The target is a fimbrial protein from Stenotrophomonas, possibly a single domain of it. The binding site spans several strands and their neighbouring loops, mixing nonpolar side chains with charged ones.

Target sequence: MNTLLKKAALVAALATASLSAHAAEVDISVWADVDPTLSLMKADGTALDDSVKLSHDAATGLLIPWSVPVRIHSNDTDKDIEVRLGFDPTLQRDTGGGTPIPLAVSLNGQALTTTARTYDASAIFDGALPGRSIPMDLRIAQGNSTAIADAGKYNGIVRVVMLQAP

Starting nanobody: QVQLVESGGGLVQSGDSLRLSCTASGRSISTYIMGWYRQAPGKRRELVADISTIDFANYADSVKGRFTISRDNTKDTVYLQMNSLKPEDTAVYYCNAHRGDDGENYWGKGTQVTVSS

Numbering runs sequentially along each chain, with no antibody scheme. No experimental measurements underlie the structures or binding outcomes described here; all are computed.

In the starting model, the binder's CDR2 covers one part of the site. Its I54 rests against target P69, P135, M136 and D137, and its F56 against N108, G109 and D137. Binder S52 hydrogen bonds to target D137, while binder D50 and N58 meet target R139, the former through a salt bridge. In CDR1, I33 lies on target W66 and S67. In CDR3, H98 touches target I64, and D101 sits near target D49. Framework residues Y37, R44 and R45 engage the target loop from D57 to T60. Each mutant is built on, and compared with, the best design so far, called the reference.

The mutant carrying I54L and D101E is predicted to have lower affinity. L54 keeps the neighbours of isoleucine, target P69, P135, M136 and D137. E101 reaches a salt bridge with target K42 but remains near the like charge of D49. Either a poorer leucine fit or the lingering repulsion could outweigh the new bridge, and the starting design stays the reference.

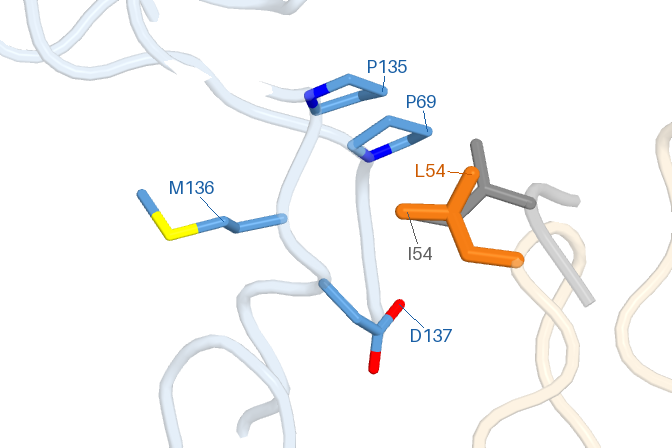
I54L beside target P69, P135, M136 and D137, with the old side chain gray, the new one orange and target residues blue. Here and below, any dashes link polar atoms that lie close in one sampled model; a bond that most other predictions lack is treated as absent in the text.

Predicted affinity for the S52R mutant falls sharply. The original serine hydrogen bonds to target D137. Arginine might seem a natural partner for that aspartate, but the complex can no longer be modelled reliably, perhaps because so long a side chain lacks room.

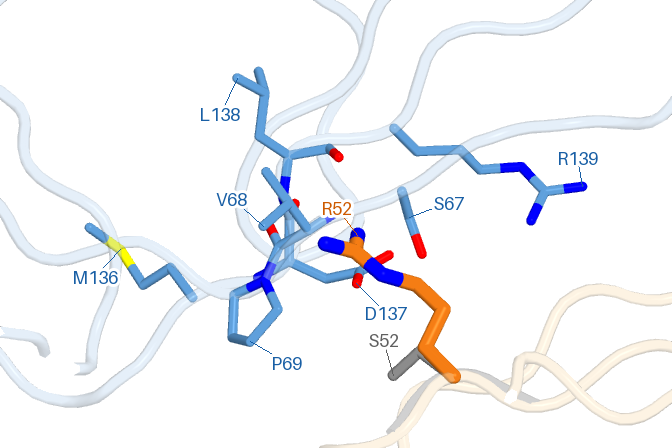
S52R overlaid on the reference pose, near target S67, P69, D137 and R139.

The G100T mutant is expected to bind about as tightly as the reference and is not adopted. Where glycine grazes target K53 and W66, threonine rests on W66 and hydrogen bonds to the S67 backbone. Apparently offsetting this, binder I33 leaves W66, R45 loses its salt bridge to D57, and S52 loses its bond to D137.

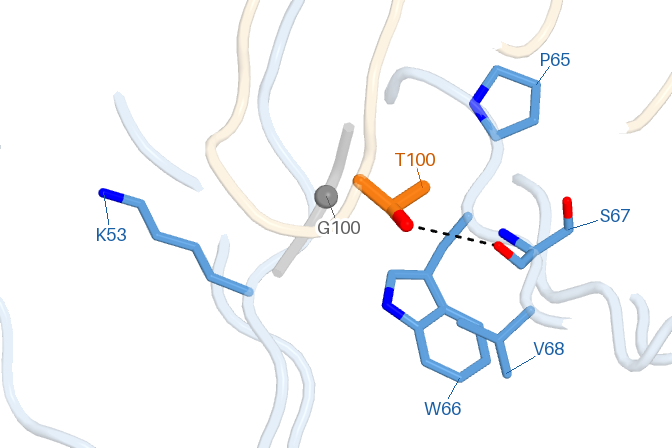
G100T with target K53, W66 and S67.

With T53D and I54M, the binder's modelled hold loosens greatly. T53 only brushes target P69, whereas I54 sits among P69 and the P135 to D137 stretch. The mutant has no dependable placement, so the short acid and the flexible methionine cannot be judged separately.

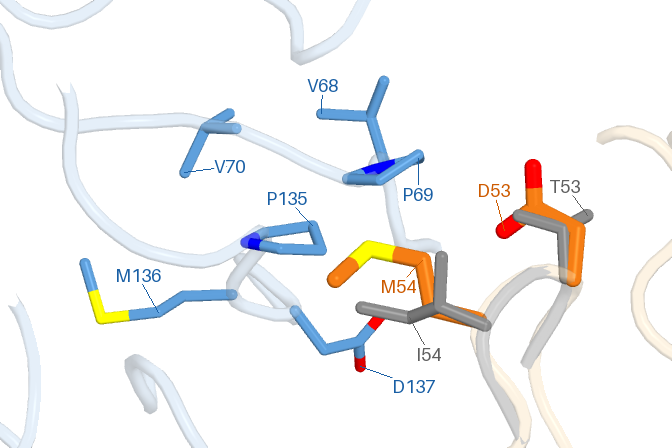
T53D and I54M overlaid on the reference pose, near target P69, P135, M136 and D137.

The pair I54F and F56D is predicted to be strongly affinity-lowering, and yields no trustworthy complex. A ring may crowd the space isoleucine fills beside target P69, while aspartate replaces a broad contact over N108 and G109 with a negative charge near D137. Either could be responsible.

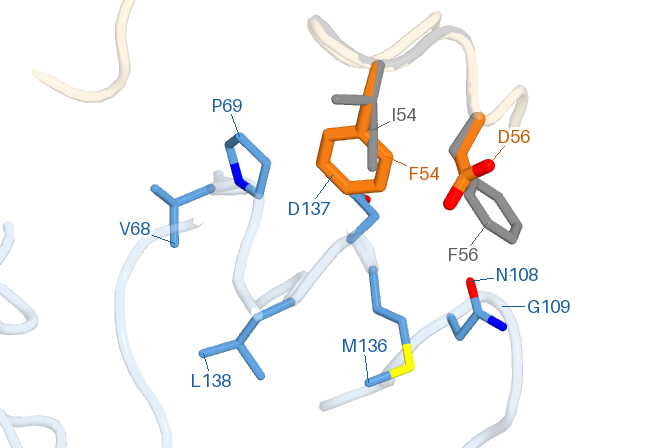
I54F and F56D overlaid on the reference pose, near target P69, N108, G109 and D137.

Computed affinity for the T53E mutant stays about the same. Glutamate makes fuller contact with target P69 than threonine does, plausibly through its methylene groups, but shows no charged partner. The reference is unchanged.

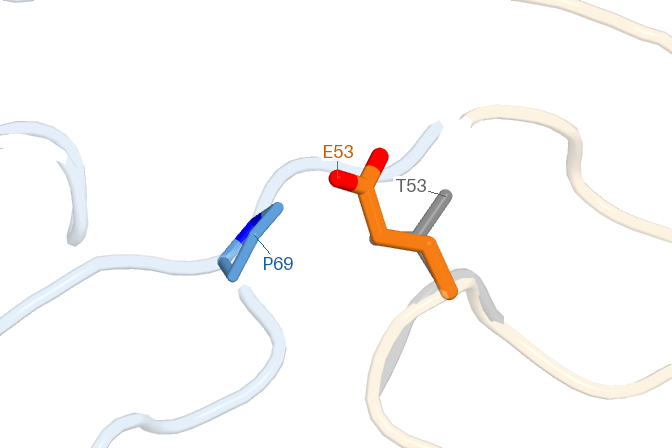
T53E beside target P69.

The mutant combining T53H and N58T is expected to bind far less tightly. It puts a ring near target P69 and a branched side chain where asparagine lies against R139. Its position on the target is uncertain, so no particular contact can be blamed.

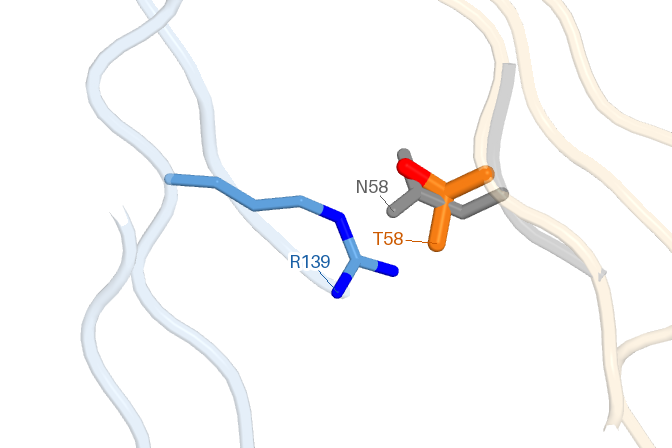
N58T beside target R139.

With T53W alone, the predicted grip weakens greatly. Tryptophan often stacks well on proline, yet replacing threonine's light touch on target P69 leaves no convincing binding mode. The position may be unable to accommodate a large, rigid ring.

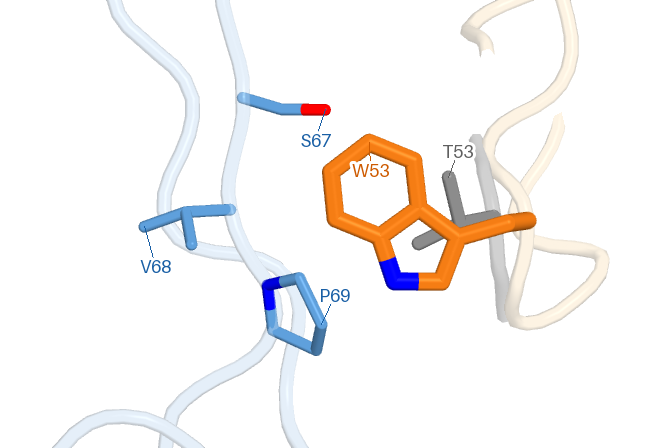
T53W overlaid on the reference pose, near target S67, V68 and P69.

The I33F mutant is classed by prediction as having much lower affinity. Isoleucine lies against target W66 and S67, and with phenylalanine the binder cannot be placed with any assurance. Since both are hydrophobic, size or shape is the likelier problem.

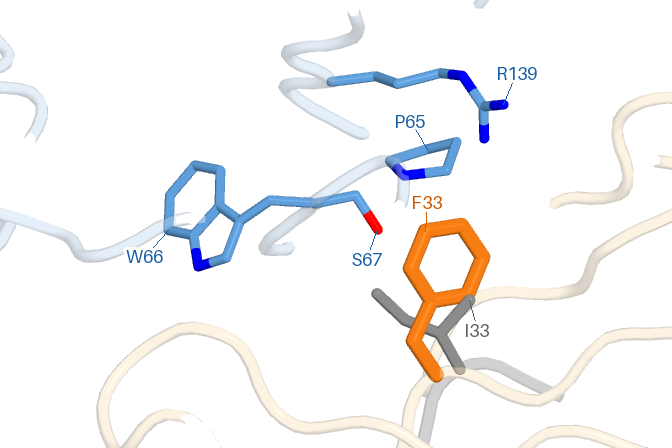
I33F with target P65, W66, S67 and R139.

Predicted affinity drops steeply for S52I with D101S. Serine at 101 removes an acid near target D49, which ought to help, but isoleucine at 52 cannot supply the hydrogen bond to D137. The complex is unresolved; position 52 is the natural suspect given S52R, though it is not isolated here.

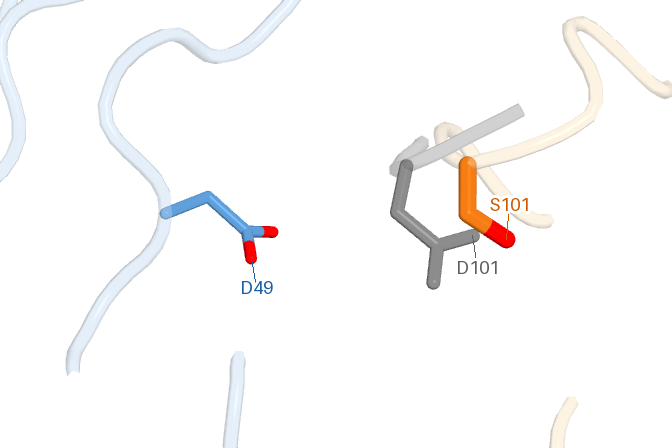
D101S overlaid on the reference pose, near target D49.

The E104D mutant is modelled as binding about as well as the reference and is set aside. Neither acid makes lasting contact with the target. Binder D101 is no longer close to target D49, but this brings no evident gain.

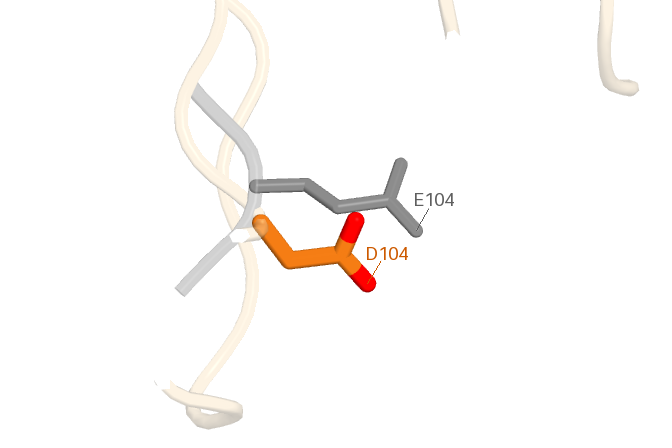
E104D, with no target residue near enough to be drawn.

When I54V and H98L are present, the computed hold is far weaker. Valine trims the side chain lying on target P69 and M136, and leucine replaces the polar ring beside I64. No reliable arrangement emerges, and the loss cannot be apportioned between them.

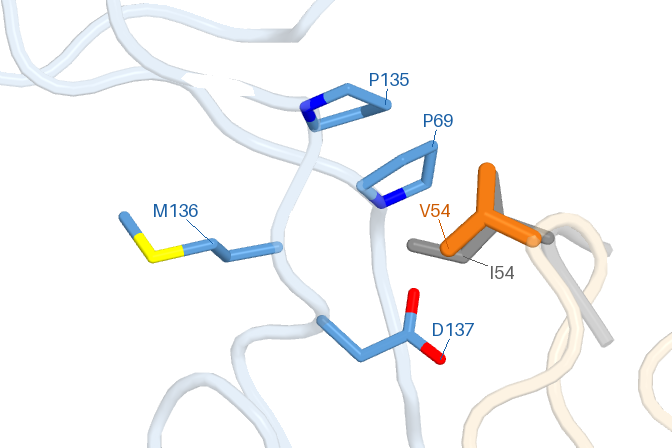
I54V with target P69, P135, M136 and D137.

The combination of I33L and T53E is predicted to enhance affinity and becomes the reference. L33 rests on target P65 where isoleucine met W66 and S67, and E53 lies against P69, although the bond from binder S52 to target D137 disappears. Because T53E alone is neutral, the gain probably comes from leucine's different branching, alone or together with the glutamate.

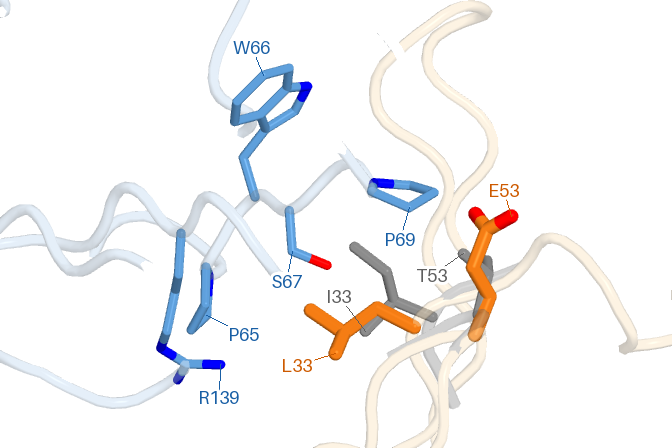
I33L and T53E with target P65, W66, S67 and P69.

Predicted affinity for the N105R mutant declines markedly. Asparagine only skims target I64, yet arginine leaves the complex poorly defined. So slight a contact does not explain the loss, though added bulk or charge may disturb CDR3.

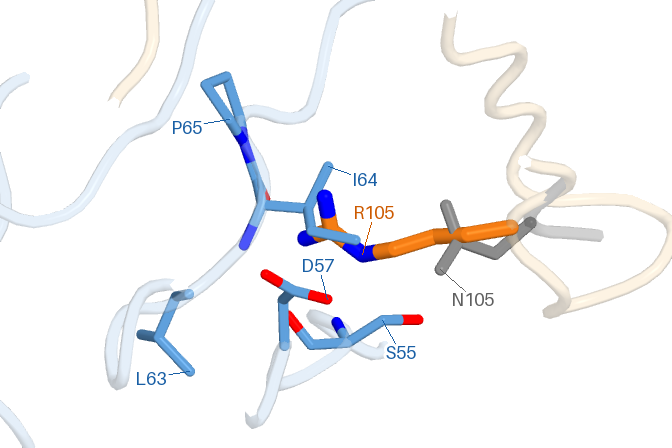
N105R overlaid on the reference pose, near target S55, D57, I64 and P65.

The D101K mutant is expected to bind more tightly and is carried forward. Aspartate faces the like charge of target D49, whereas lysine lies along D49 and V52 and forms a backbone-to-backbone hydrogen bond with K53. Binder G103 also gains a backbone bond to target S55. No salt bridge appears, so the benefit seems to combine a more suitable charge with closer seating of CDR3.

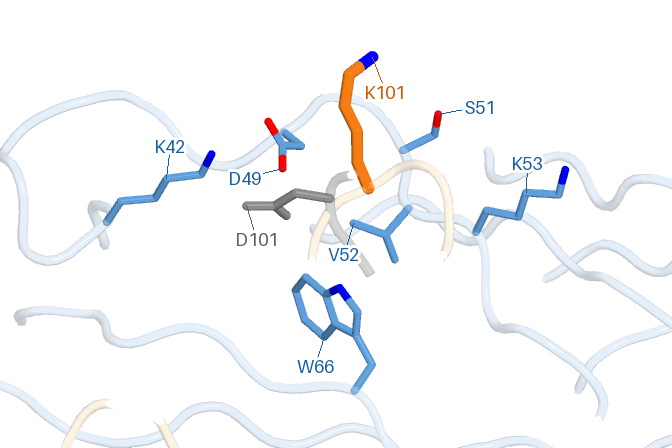
D101K with target D49, V52 and K53.

With L33H and F56N, the modelled hold loosens, and the reference stands. H33 hydrogen bonds to target S67, replacing leucine's contact with P65 and, in the current reference, W66. N56 bonds to D137 but gives up phenylalanine's coverage of N108 and G109. Taken together, the new polar bonds seem not to repay the lost packing.

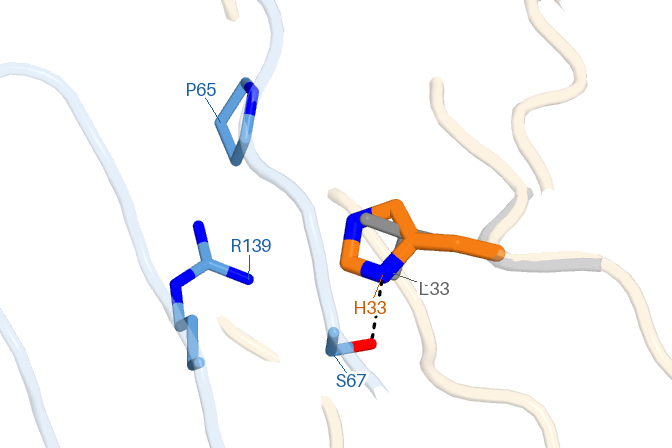
L33H, with the old binder overlaid on the new pose, near target P65, S67 and R139.

The pair E53L and K101M is predicted to lower affinity substantially. L53 still contacts target P69. M101 still touches D49, but lacks lysine's charge, its contact with V52 and the backbone bond to K53. These losses point toward position 101, although a cost from L53 cannot be excluded.

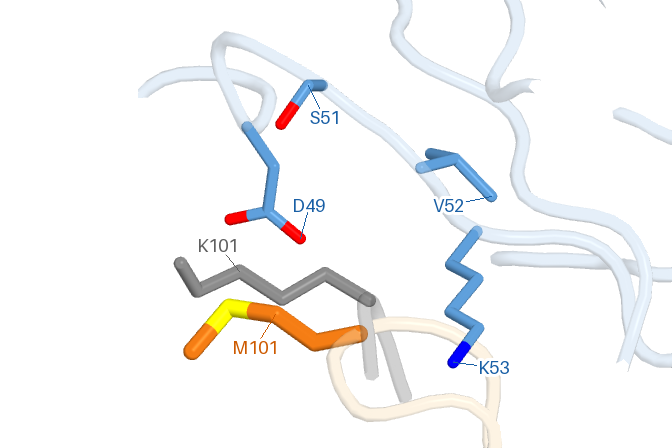
K101M with target D49, V52 and K53.

Computed affinity rises for F56W with H98N, and both edits are retained. W56 covers target N108, G109 and D137, as phenylalanine does, with a larger ring. N98 keeps histidine's contact with I64 and adds a hydrogen bond to the P65 backbone, while binder W107 also comes to rest on I64. Either edit, or both, may account for the gain.

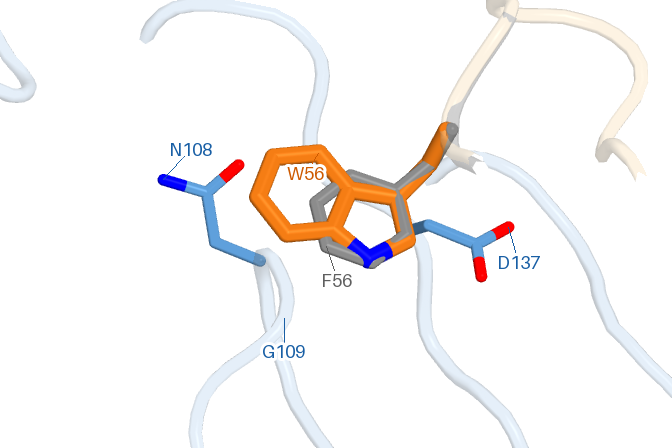
F56W with target N108, G109 and D137.

This mutant is the best design overall, carrying I33L, T53E, F56W, H98N and D101K. It is predicted to bind far better than the start, and its interface is modelled with confidence. The bond from binder S52 to target D137 is present again.

Final sequence: QVQLVESGGGLVQSGDSLRLSCTASGRSISTYLMGWYRQAPGKRRELVADISEIDWANYADSVKGRFTISRDNTKDTVYLQMNSLKPEDTAVYYCNANRGKDGENYWGKGTQVTVSS

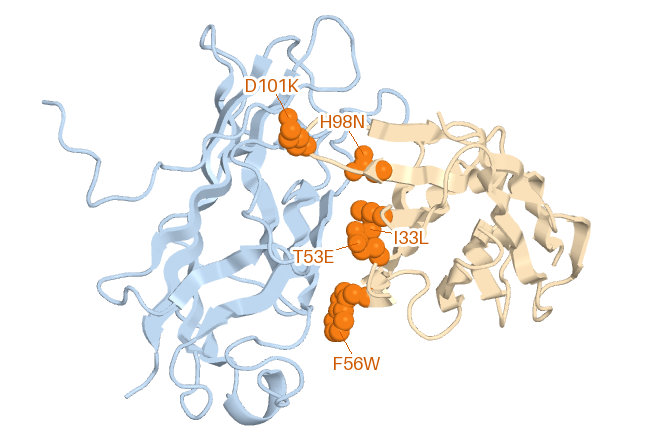
The final complex, with the target pale blue, the binder pale orange and side chains that differ from the start as orange spheres.

In CDR2, the predictions favor a small hydrogen-bonding side chain at binder position 52, facing target D137, and a large aromatic at 56, over N108 and G109. Isoleucine is the safest choice at 54, against P69 and the P135 to D137 stretch, although every replacement there comes with a second edit. Position 53 accepts threonine or glutamate. At 33, leucine appears to suit target P65 and W66.

In CDR3, they favor lysine at 101, near target D49 and V52, with the loop's backbone bonded to K53, S55 and W66. Asparagine at 98, supported only in combination with W56, lies on I64 and reaches the P65 backbone. The interface also rests on salt bridges from binder D50 to target R139 and from binder R45 to target D57, neither tested by substitution. The predictions argue against arginine at 52 or 105, bulky rings at 33 or 53, an acid facing target D49, and trading the packing at both 33 and 56 for hydrogen bonds.